# A nanobody against a DUF1566 domain-containing protein

The target is a DUF1566 domain-containing protein from uncultured Thiodictyon sp.

Target sequence: MPIKSRKLQLDNVTGLIWEVKTADGGLRDQNNTYSWYNPDPATNGGSAGFLNFGVCTGGISCDTDGYVQAVNAQGLCGAADWRMPDPRELLSIVSNDRVSTIDLVYFPNSPAGSFVWSSSPYAGYSNAAWAVNFYDGSVNGYGKGGGVSVRLVRGGQ

Starting nanobody, numbered sequentially: EVQLQASGGGLVQAGGSLRLSCAASGRTSDIYVMAWFRQAPGKEREFVTAIRWKAGATSYTDSVKGRFTISRDNAKNTVYLEMNSLKPEDTAVYYCATVLKDNRWFGPSPDDFDYWGQGTQVTVSS

Backbone model:
Amino acid sequence: MPIKSRKLQLDNVTGLIWEVKTADGGLRDQNNTYSWYNPDPATNGGSAGFLNFGVCTGGISCDTDGYVQAVNAQGLCGAADWRMPDPRELLSIVSNDRVSTIDLVYFPNSPAGSFVWSSSPYAGYSNAAWAVNFYDGSVNGYGKGGGVSVRLVRGGQ
Amino acid sequence: EVQLQASGGGLVQAGGSLRLSCAASGRTSDIYVMAWFRQAPGKEREFVTAIRWKAGATSYTDSVKGRFTISRDNAKNTVYLEMNSLKPEDTAVYYCATVLKDNRWFGPSPDDFDYWGQGTQVTVSS
């Protein structure tokens, strides 16, 4: 499953297609952070979260909703159905044999020890959502106002 | 161990402007986020806007977006709220609040904020 300067990575085991981050200071740069925001009350767990409270480039709303919409509007790899991964999907790309717990051959531009947002609100506290810590592979609740990384996914639902 | 002092409230006609200030003192090196909340009579205290202390990123509730601007002066440990195009619906006691660096659980709820200033009354007449 080769990875080069590509924009996506197919996982042949799960059938998921993953976004590959960049290091170019653009929209999908590895260092951009996003607050958790989901305006849909059916799926946000009771709080939409923080609008535009991340630190990001590309002239977008620096939150999870804004990033998903911007990537889809750009048509990354010809697709417009990119979405936030759930915690189980994020865990499928965790590697325990790495310093950063993510395989940099397949996922270049992945800062060590970064948290990555999931789509899932935290069940016990409406102002939090689940994130995966790629330093140790743990799944934690994290306040929706926090600035956290995002890696989008397609397929597999 | 952070004290917050809000000021600048007053009475203004609809369409007018006000500038609120909130000065922080005490252990200010740990400030992560400064925010404004407001509470209208008989209502819950609600989030208005926030700014990240170092990064400068800002967030606004929808009803004030485009009319209110939050800013900070790190040298004075002070946050400001510029309120323009004021409406009667903006009438409330305005509170500043802060989140310290170790609070990773914060969201826009009043319960998530560590320290609070005294309120300052803003009244917008129609």

All structures and outcomes described here are computational predictions, and none comes from an assay.

## CDR3 and the target's tyrosines

Round 1 makes W105F in the binder's CDR3, and predicted affinity rises. The tryptophan lies against target Y122, Y125, A128 and G141. Phenylalanine keeps these partners and adds Y142, which binder R104 stops touching. A smaller aromatic ring seems sufficient for this tyrosine-rich patch, and the variant becomes the current lead.

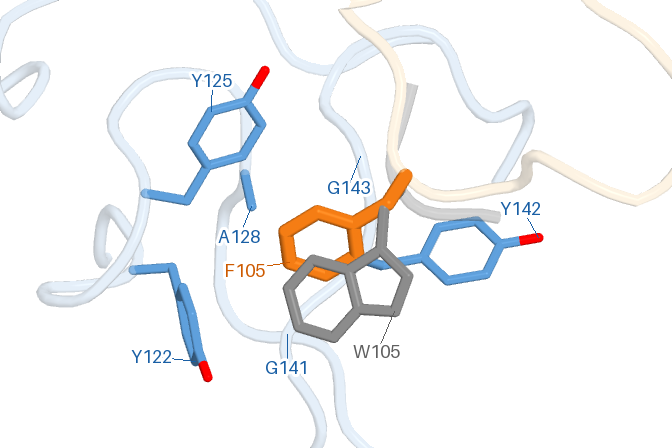
W105F with target Y122, Y125, A128, G141 and Y142, showing the old side chain in gray, the new one in orange and target residues in blue. Only one of the repeated predictions is pictured each time, with dashes for its possible hydrogen bonds; only those that persist from model to model count as bonds in the text.

## The surface around target F50 and F53

Round 2 tries S59W in CDR2, which is predicted to be strongly deleterious. The serine sits against target F50 and F53 and hydrogen-bonds to the backbone of L51. With tryptophan, the model finds no reliable binding arrangement, plausibly because the indole cannot fit where the small hydroxyl does.

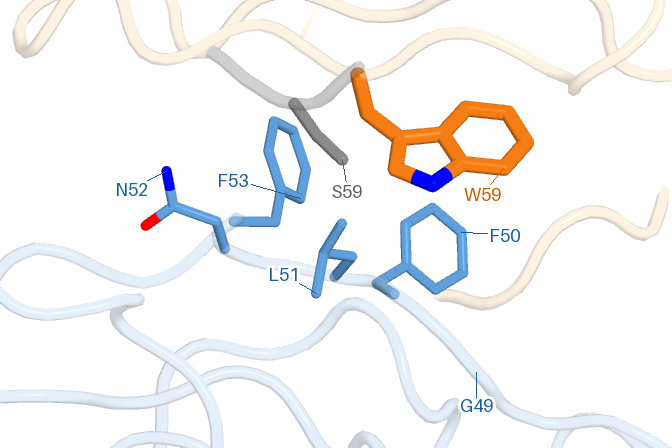
S59W beside target F50, L51 and F53.

In round 3, P108F in CDR3 makes the design much less likely to bind, by the model. Proline rests on target G49 and F50 in the current lead, whereas the variant cannot be placed with confidence. Phenylalanine adds bulk and removes proline's restraint on the backbone, and either could unsettle the loop.

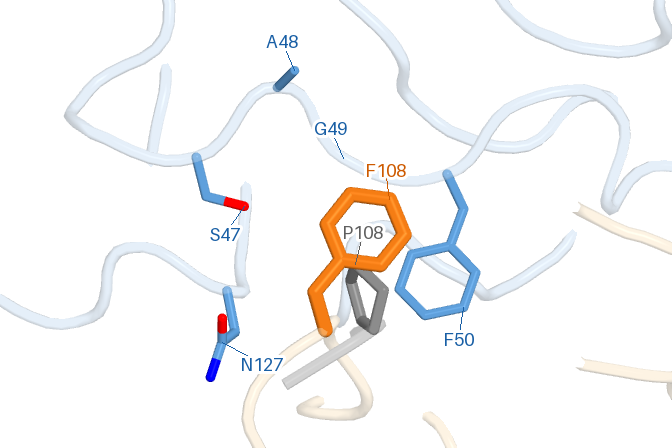
P108F near target S47, G49 and F50.

Round 4 returns to CDR2 with S59R, and predicted affinity falls steeply. No dependable complex emerges to show what replaces serine's contacts with target F50, L51 and F53. Arginine and tryptophan differ in chemistry but are both large, which suggests that space is the constraint.

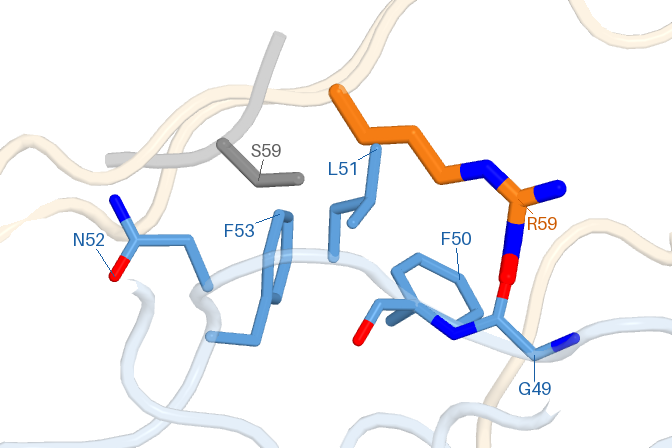
S59R alongside target F50, L51 and F53.

Round 5, P108Y, is predicted to be very harmful. Proline's fit against target G49 and F50 again gives way to an uncertain pose. Tyrosine's hydroxyl offers no rescue, consistent with a need for a compact or rigid residue.

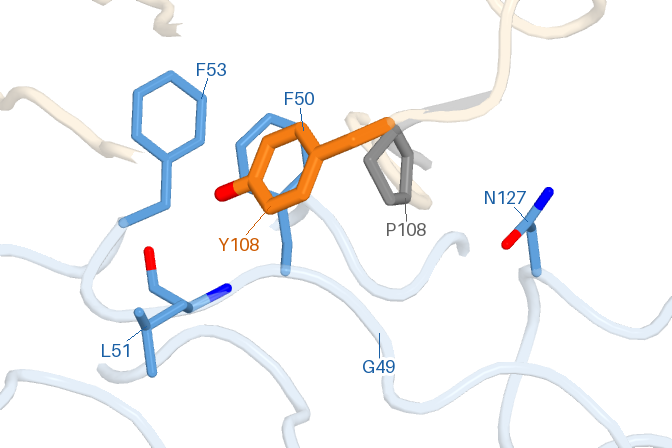
P108Y laid onto the earlier design's pose, with target G49, F50 and F53.

With R52L in round 6, predicted affinity is far lower. This CDR2 arginine leans on target F53 and hydrogen-bonds to the backbones of F53 and G145, bridging two target loops. Leucine is hydrophobic and has no side-chain donors, which may be why the model cannot settle on a complex.

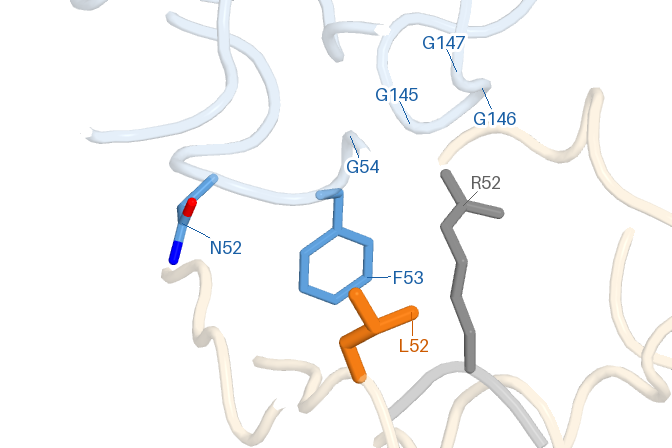
R52L with target F53, G54, G145 and G146.

Round 7 introduces A50F in CDR2 and is predicted to be highly deleterious. The binder's alanine tucks its methyl group against target F50 and F53. Another ring might in principle stack with these, but the variant has no trustworthy pose, so there is probably too little room.

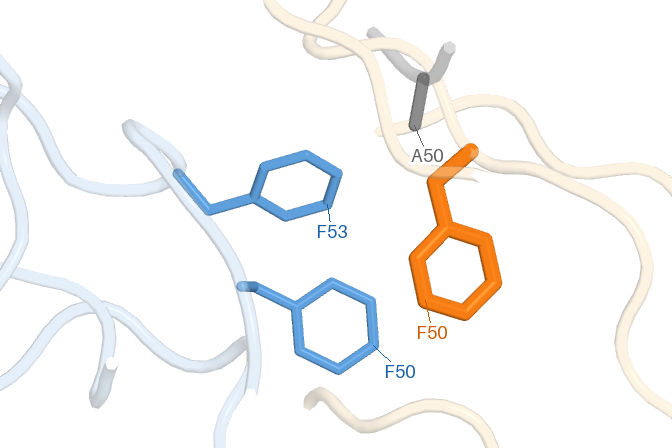
Binder substitution A50F next to the target's F50 and F53.

Round 8 puts G107P into CDR3, and predicted affinity falls sharply. The glycine only grazes target F50, N127 and G145, yet the proline variant has no well-defined placement. Such light contacts hardly explain the loss; the loop may need a backbone conformation that proline forbids.

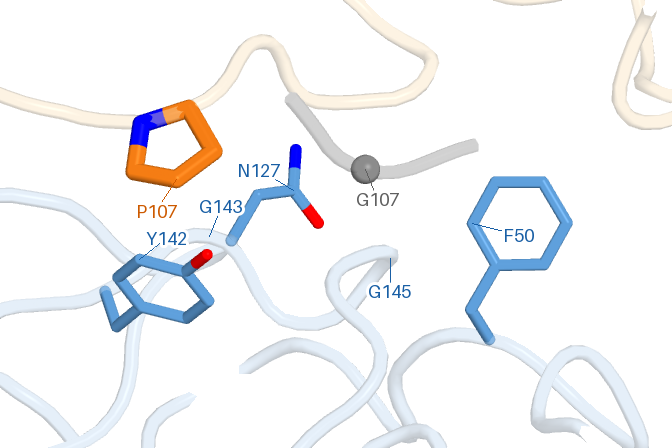
G107P superimposed on the earlier design's pose, with target F50, N127 and G145.

## CDR1

Round 9 makes Y32D, which is predicted to be beneficial. Neither residue has a stable contact with the target, although binder R104 regains its packing against target Y142. Any effect of exchanging the ring for a small acid is presumably indirect, and the contacts leave the mechanism open. Y32D joins W105F in the current lead.

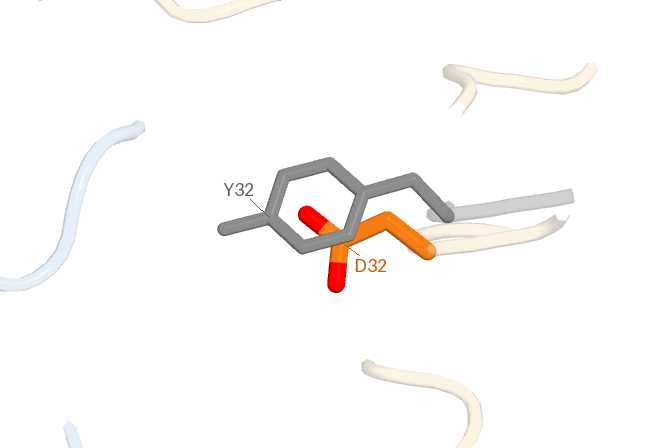
Y32D, with no target residue close enough to draw.

## CDR3 near target Y125 and N127

Round 10 brings D112G, and predicted affinity is higher. The aspartate lies against target Y125 and hydrogen-bonds to both Y125 and N127, which glycine merely brushes. Its neighbours take over: binder F105 gains a backbone hydrogen bond to Y125, S109 gains one to N127, and D111 also bonds to N127.

In exchange, packing is lost between binder F105 and target Y122, and between binder P108 and target F50. Glycine may let the loop settle into a better overall hydrogen-bonding arrangement. The substitution is carried forward.

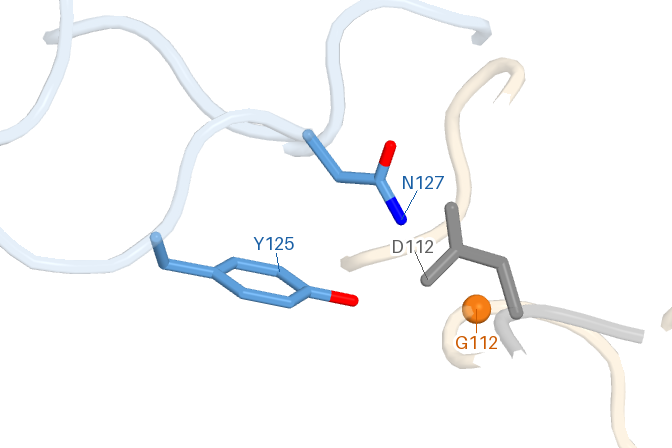
D112G beside target Y125 and N127.

Round 11 makes the reversion F105W, which is predicted to be neutral. In the current lead, F105's only steady contact is its backbone hydrogen bond to target Y125. Tryptophan keeps it and adds packing against target Y122, Y125, A128 and G141, for no clear gain. Phenylalanine's earlier advantage thus seems to depend on context, but it stays.

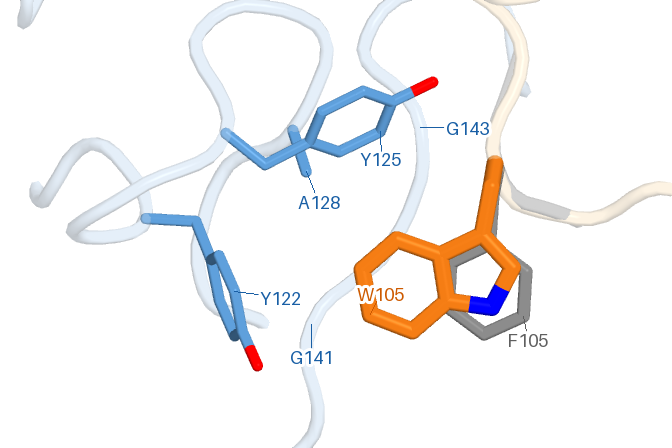
F105W among target Y122, Y125, A128 and G141.

Round 12 repeats G107P on the current lead, and the design is again much less likely to bind, by the model. Glycine's contacts with target F50, N127 and G145 remain faint, and proline still leaves the pose unresolved. Whatever freedom binder G112 adds, it apparently cannot accommodate proline here.

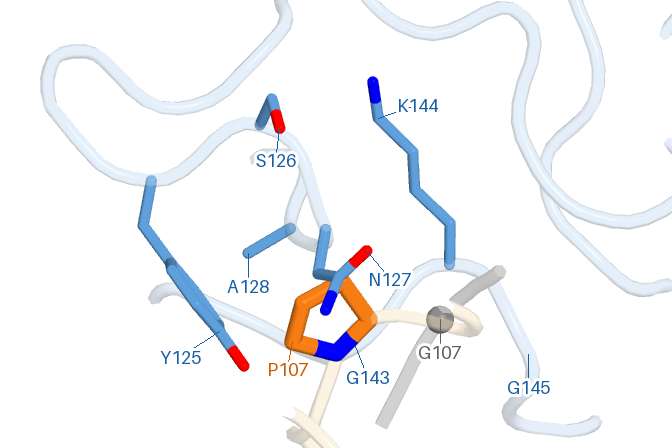
G107P overlaid on the earlier design's pose, with target Y125, N127 and G145.

## Charged side chains in CDR2 and CDR3

Round 13 tests R52Q, and predicted affinity is much lower. Glutamine preserves the packing and backbone hydrogen bond with target F53 but lacks the bond to G145. Elsewhere, binder A50 loses target F50 and binder D111 loses target N127, while binder P108 regains F50. Taken with R52L, this suggests that arginine's reach and multiple donors are needed to span both target loops.

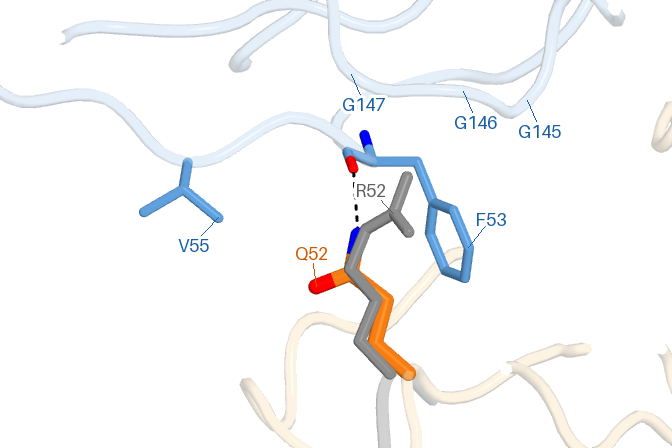
R52Q with target F53, V55 and G145.

In round 14, K54D in CDR2 is predicted to be harmless, though no better. Neither lysine nor aspartate engages the target consistently, which fits the indifference to charge reversal. The current lead keeps K54.

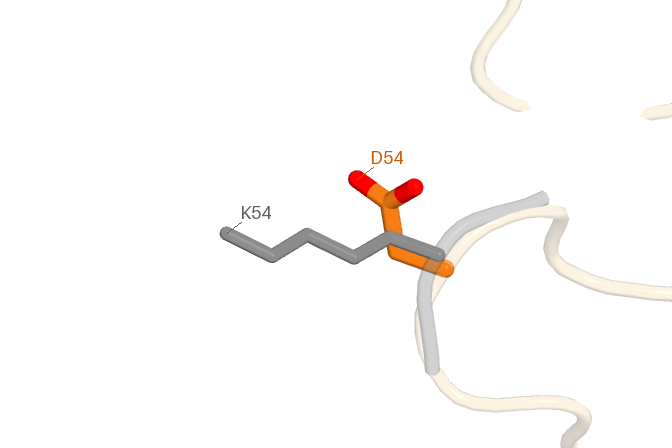
K54D, with no target residue near enough to show.

Round 15 makes D111G in CDR3, and predicted affinity is about unchanged. The aspartate's hydrogen bond to target N127 disappears, and glycine only skims target Y125. Binder S109 gains a further hydrogen bond to N127, which may compensate. D111 is retained.

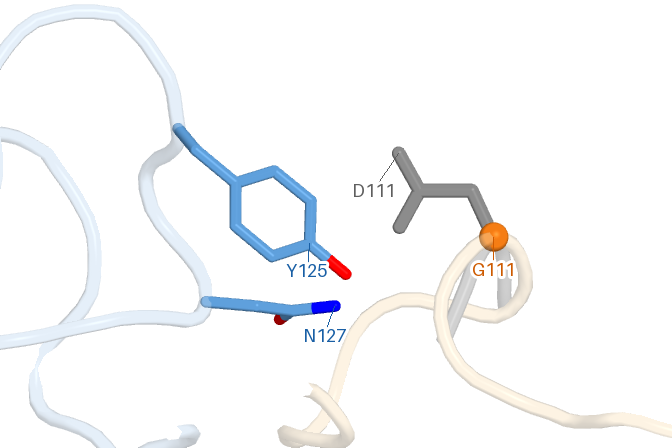
D111G near target Y125 and N127.

## The whole interface

The best design carries Y32D/W105F/D112G. Its predicted affinity is far higher than that of the starting nanobody, and its interface is modelled with confidence.

Final sequence: EVQLQASGGGLVQAGGSLRLSCAASGRTSDIDVMAWFRQAPGKEREFVTAIRWKAGATSYTDSVKGRFTISRDNAKNTVYLEMNSLKPEDTAVYYCATVLKDNRFFGPSPDGFDYWGQGTQVTVSS

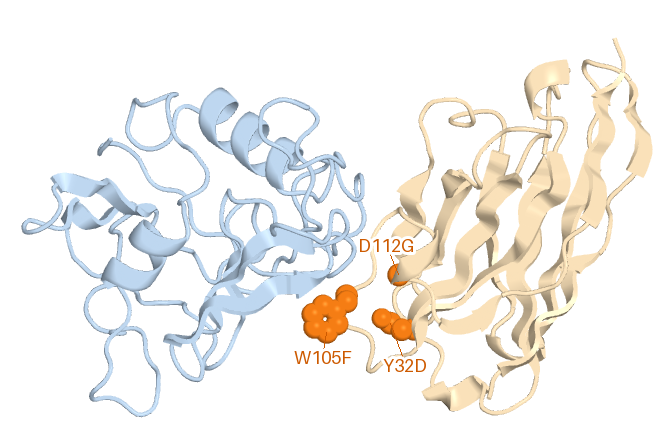
The final complex, with the target in pale blue, the binder in pale orange and the side chains changed by Y32D/W105F/D112G as orange spheres.

The predictions favor a binder that closely encloses target F50 and F53, here using V33, F47, A50, R52, S59 and F106. Small side chains suit binder positions 50 and 59, and arginine suits 52, where it links the backbones of target F53 and G145. Binder R104 and F106, neither of them varied, add main-chain hydrogen bonds along target G143 to G145.

In CDR3, the model accepts either phenylalanine or tryptophan at 105 in the final context and favors glycine at 107 and proline at 108. It prefers glycine to aspartate at 112, with neighbouring residues bonding to target Y125 and N127. Away from direct contact, it prefers aspartate to tyrosine at binder position 32.

The changes to avoid, by these predictions, are bulky side chains at 50, 59 or 108, proline at 107, and shorter replacements for R52.